# Mutating a nanobody against DBX63_05955

The target is the putative regulatory protein DBX63_05955 from the Terrabacteria group, or possibly one domain of it.

Target sequence: MAVRLVNVGFGNVVAASRIIAIVAPDSAPAKRVVQEARERSRLIDASHGRRTRAVVVMDSMHVVLSALQPETLAGRVAAETD

The site spans the target's strand from Ile20 to Val23, helical residues including Pro70, Glu71, Ala74 and Ala78, and loops near both chain ends. The binder is a nanobody, numbered sequentially along its chain.

Starting nanobody: EVQLVESGGGTVQPGGSLRLSCEVSGTISGIIVMGWDRQAPGKQRELVATINSDGFKNYADSVKGRFAISRDKDKNTVYLEMNNLKPEDTAVYYCDVFRPVGSPRVYVRSWGQGTQVTVSS

All structures and binding effects here are computed predictions, not measurements. Each round mutates the template, meaning the best design so far.

## Round 1

Q: Before ordering N58L with R109M, should I expect them to hurt binding?

A: Yes, predicted binding suffers badly, and no reliable pose emerges. In the template, Arg109 in CDR3 hydrogen-bonds to the target's backbone at Ala16, Ile19 and Ile20, while Asn58 in CDR2 only grazes Ala79 and Glu80. Both replacements remove polar groups, and either could be responsible.

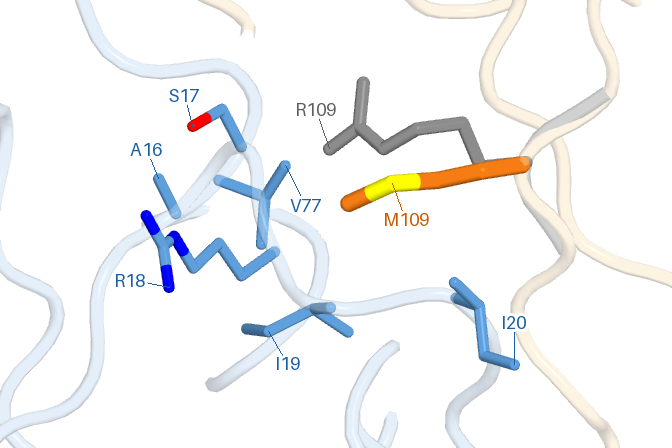
R109M overlaid on the template's pose near Ala16, Ile19 and Ile20, with the old side chain gray, the new orange and target residues blue. These views use one predicted model apiece and draw its polar contacts as dashes; some don't hold up in repeat predictions, and the text doesn't count them.

## Round 2

Q: After N52Y, how well is the nanobody expected to bind?

A: Probably far less well, with no dependable pose. Asn52 in CDR2 hydrogen-bonds to the backbone of target Ala78, and tyrosine is plausibly too bulky to take its place.

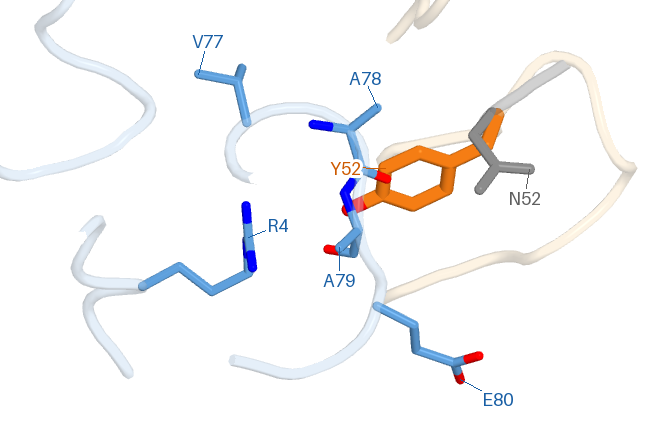
N52Y overlaid on the template's pose near target Val77, Ala78 and Ala79.

## Round 3

Q: Is the N58R, Y59L variant predicted to bind less well than the template?

A: No, better, and it becomes the template. In CDR2, Arg58 rests against target Met1 and Arg4, despite the like charge of Arg4. Leu59 brushes Met1, whereas tyrosine had no lasting contact. Arginine's reach may help, but the two mutations share the credit.

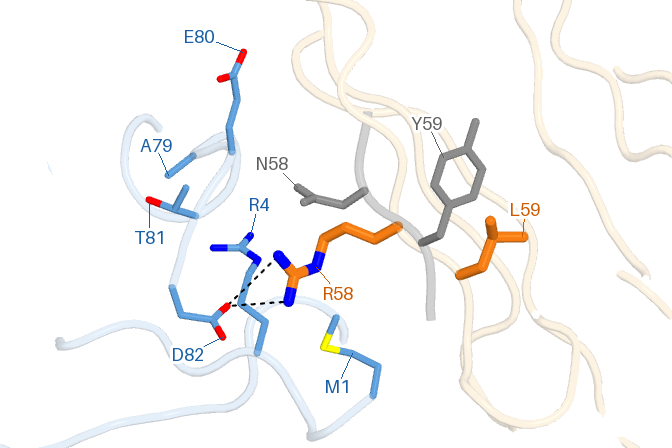
N58R and Y59L with target Met1, Arg4 and Glu80.

## Round 4

Q: Is F56L likely to harm binding?

A: No, it is likely neutral, so the template stays. Leucine lies against target Glu80 as phenylalanine does, suggesting this CDR2 position needs no aromatic ring.

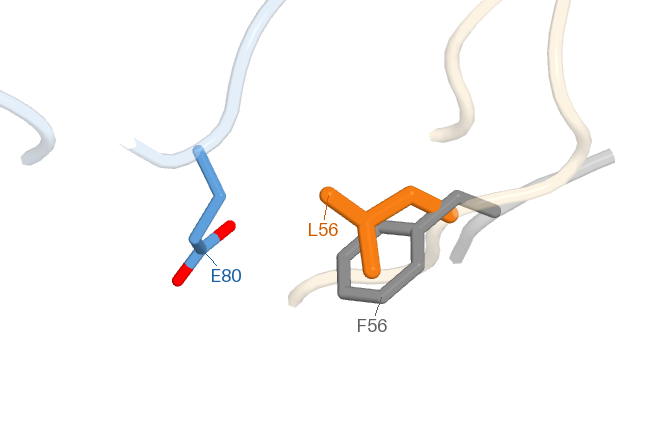
F56L beside target Glu80.

## Round 5

Q: Is D54G with Y107I predicted to be deleterious?

A: Yes, severely, and the pose becomes uncertain. Asp54 in CDR2 has no stable contact. Tyr107 in CDR3 pairs backbones with target Ile22 and nestles against Ile22, Pro70, Glu71 and Ala74. Losing its ring is the likelier cause, though glycine could also loosen CDR2.

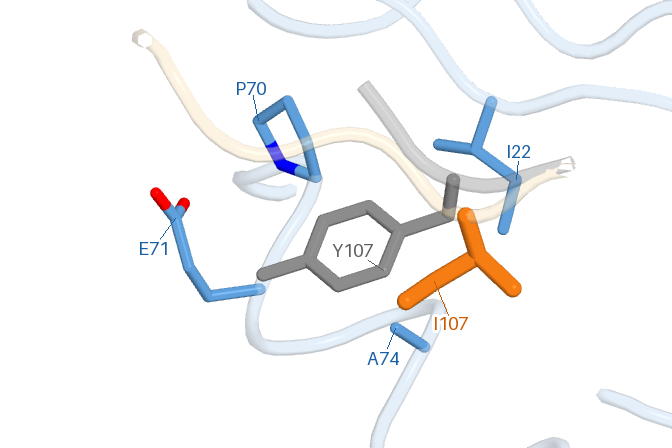
Y107I overlaid on the template's pose near target Ile22, Pro70, Glu71 and Ala74.

## Round 6

Q: Is the F56T, Y107W variant a stronger or weaker predicted binder than the template?

A: Weaker. Thr56 still meets target Glu80 and Trp107 keeps all of tyrosine's partners, so the contacts do not explain the drop. Either mutation could be the cause.

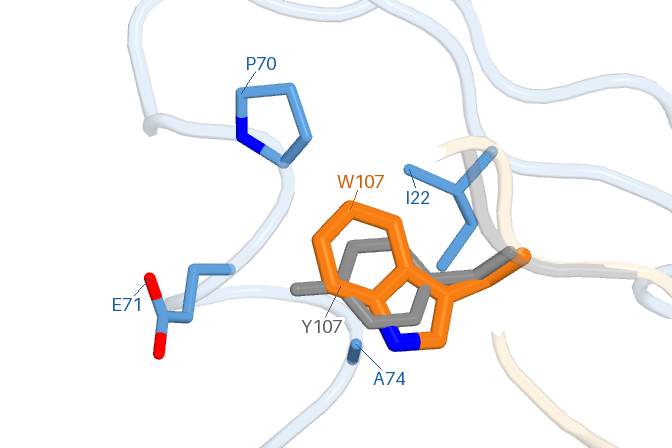
Y107W with target Ile22, Pro70, Glu71 and Ala74.

## Round 7

Q: Before ordering R58L, should I expect it to hurt binding?

A: Yes, predicted binding falls sharply. Arg58 lies against target Met1 and Arg4, but leucine yields no trustworthy pose. Since asparagine is tolerated, this position seems to prefer a polar side chain. Leu58 alone might also account for round 1.

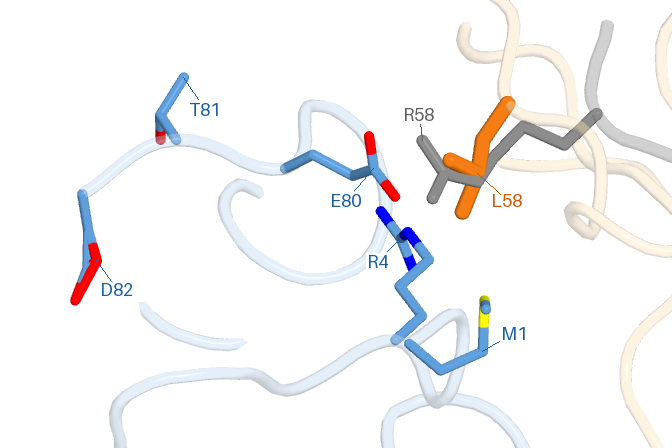
R58L near target Met1, Arg4 and Thr81.

## Round 8

Q: After Y107R, how well is the nanobody expected to bind?

A: Probably much less well. Arg107 keeps the backbone bond to target Ile22 and touches Ala74, but loses the packing against Ile22, Pro70 and Glu71. A flexible, charged chain apparently cannot replace the flat ring, even with an acidic residue nearby.

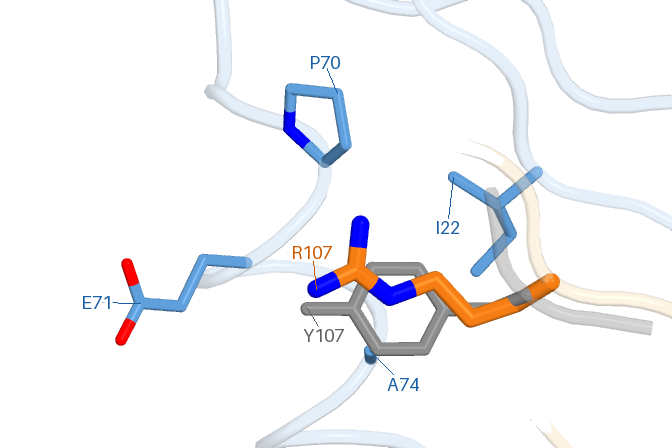
Y107R with target Ile22, Pro70, Glu71 and Ala74.

## Round 9

Q: Is the F98W variant predicted to bind less well than the template?

A: Yes, far less well, with no convincing pose. Phe98 in CDR3 sits on a hydrophobic patch formed by target Ile22, Ala74 and Val77. Tryptophan's larger ring system probably does not fit.

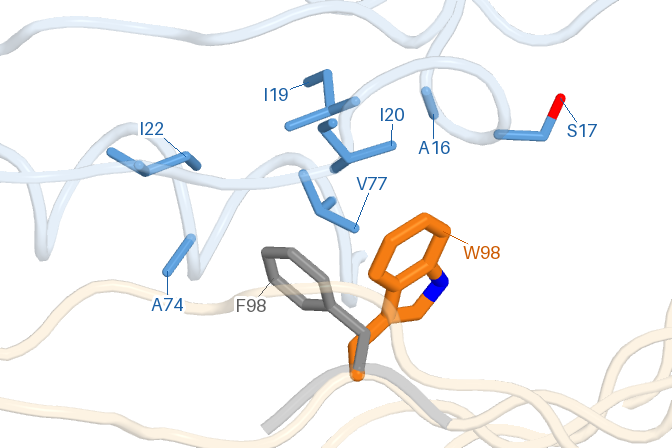
F98W overlaid on the template's pose near target Ile22, Ala74 and Val77.

## Round 10

Q: Is F56L with Y107E likely to harm binding?

A: Yes, likely very harmful, and no clear pose forms. F56L alone is neutral, which points to Y107E. Glutamate would put a negative charge on a largely nonpolar surface beside target Glu71.

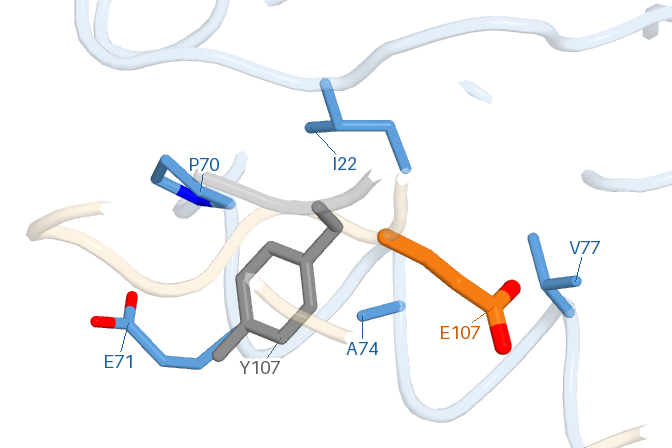
Y107E overlaid on the template's pose near target Ile22, Pro70 and Glu71.

## Round 11

Q: Is V106I with Y107L predicted to be deleterious?

A: Yes, strongly, leaving the pose unresolved. Val106 in CDR3 contacts target Val23, and isoleucine might crowd it. Yet leucine, like isoleucine in round 5, lacks the ring at 107, suggesting that hydrophobicity alone is insufficient there.

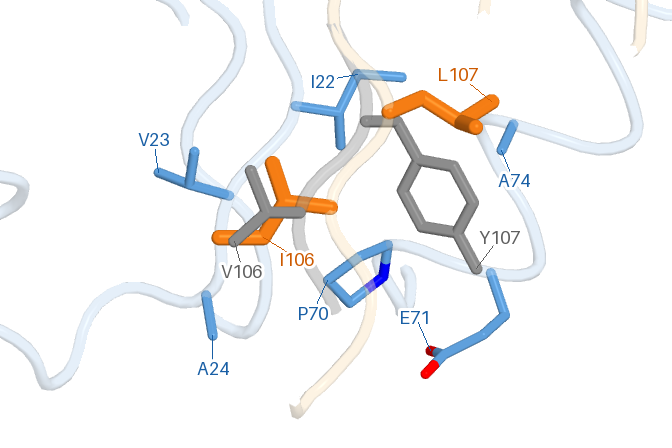
V106I and Y107L overlaid on the template's pose near target Ile22, Val23 and Pro70.

## Round 12

Q: Is the F56Y, Y107F variant a stronger or weaker predicted binder than the template?

A: Neither, about on par, and it is not kept. Tyr56 still touches target Glu80, and Phe107 preserves every contact of Tyr107. The hydroxyl at 107 appears dispensable.

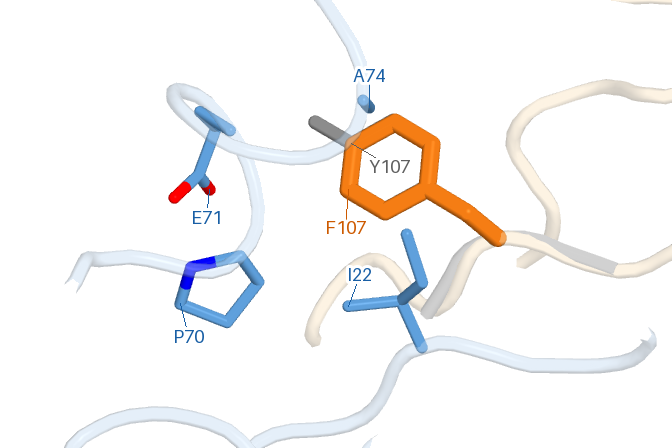
Y107F with target Ile22, Pro70, Glu71 and Ala74.

## Round 13

Q: Before ordering V101T, should I expect it to hurt binding?

A: No, it is predicted to help, and it joins the template. Neither side chain at this CDR3 position holds a contact with the target. However, binder Arg105 gains a backbone bond to target Ala24 and packing against Pro70, so threonine may act indirectly through the loop's shape.

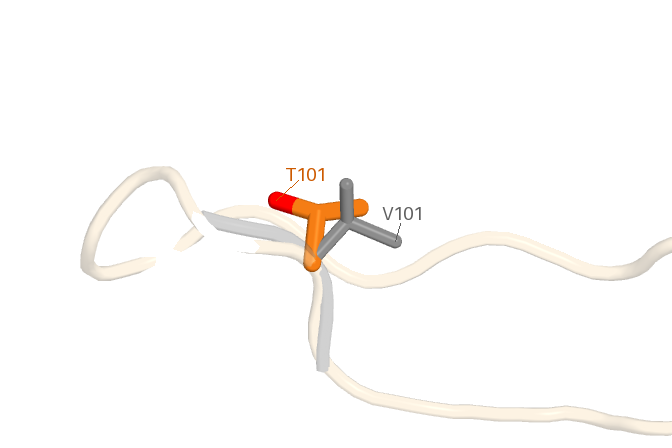
V101T, with no target residue close enough to draw.

## Round 14

Q: After I32L with Y107F, how well is the nanobody expected to bind?

A: Probably better, and both mutations are carried forward. Phe107 keeps tyrosine's contacts. In CDR1, Ile32 leans on target Ala78, whereas Leu32 only skims Ala74 and Ala78. These contacts do not explain the gain, and neither mutation is tested alone.

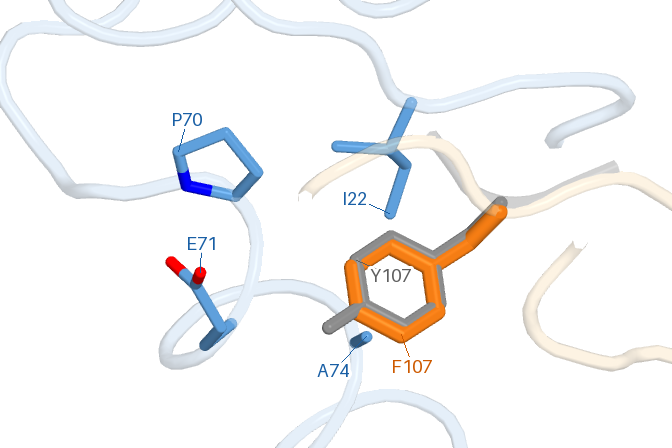
Y107F beside target Ile22, Pro70, Glu71 and Ala74.

## Round 15

Q: Is the D54R, K57I variant predicted to bind less well than the template?

A: No, about as well, so the template stands. In CDR2, Arg54 forms a new salt bridge with target Glu80, while position 57 stays out of contact. An exposed salt bridge may barely repay the cost of shedding water.

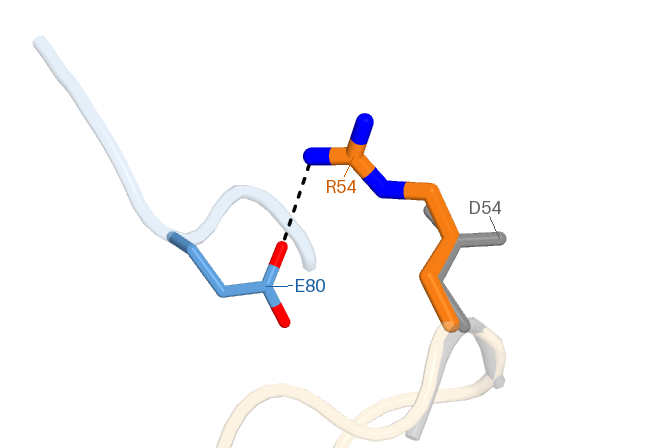
D54R beside target Glu80.

## Round 16

Q: Is L59I with R105A likely to harm binding?

A: Yes, likely by a large margin, and the pose shifts. Ala105 loses arginine's salt bridge to target Glu71, its packing on Pro70 and Glu71, and its backbone bond to Ala24. Ile59 loses only a faint touch on Met1, so R105A is the likelier cause, though not isolated.

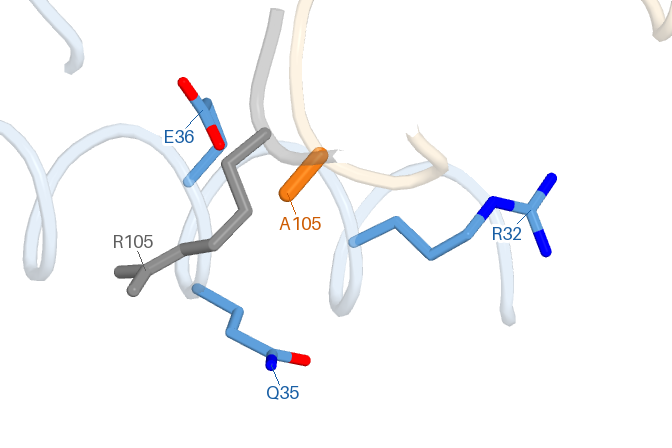
R105A near target Arg32, Gln35 and Glu36, with the old binder overlaid on the new pose.

## What the target wants

The best design, from round 14, carries I32L, N58R, Y59L, V101T and Y107F. It has a confidently modelled interface and is predicted to bind far better than the starting nanobody.

Final nanobody: EVQLVESGGGTVQPGGSLRLSCEVSGTISGILVMGWDRQAPGKQRELVATINSDGFKRLADSVKGRFAISRDKDKNTVYLEMNNLKPEDTAVYYCDVFRPTGSPRVFVRSWGQGTQVTVSS

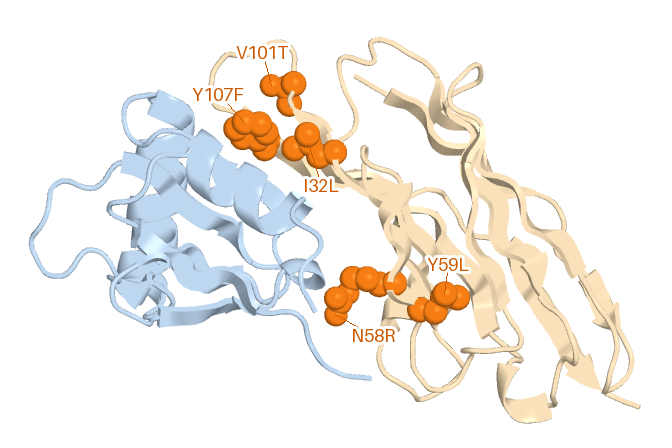
The final complex, with the target pale blue, the binder pale orange and side chains that differ from the start as orange spheres.

The predictions favor a CDR3 that pairs its backbone with the target's Ile20, Ile22 and Ala24. They favor phenylalanine at binder position 98 and phenylalanine or tyrosine at 107, covering the surface around target Ile22 and Ala74. Arg105 and Arg109 supply polar contacts worth keeping, although neither is mutated alone, and Thr101 seems to help indirectly.

In CDR2, the predictions favor the small, hydrogen-bonding Asn52 and a polar residue at 58, best as arginine alongside Leu59. Position 56 tolerates leucine or tyrosine, and a salt bridge from 54 brings no evident gain. The changes to avoid are bulkier side chains at 52 and 98, leucine at 58, and charged or, probably, aliphatic residues at 107.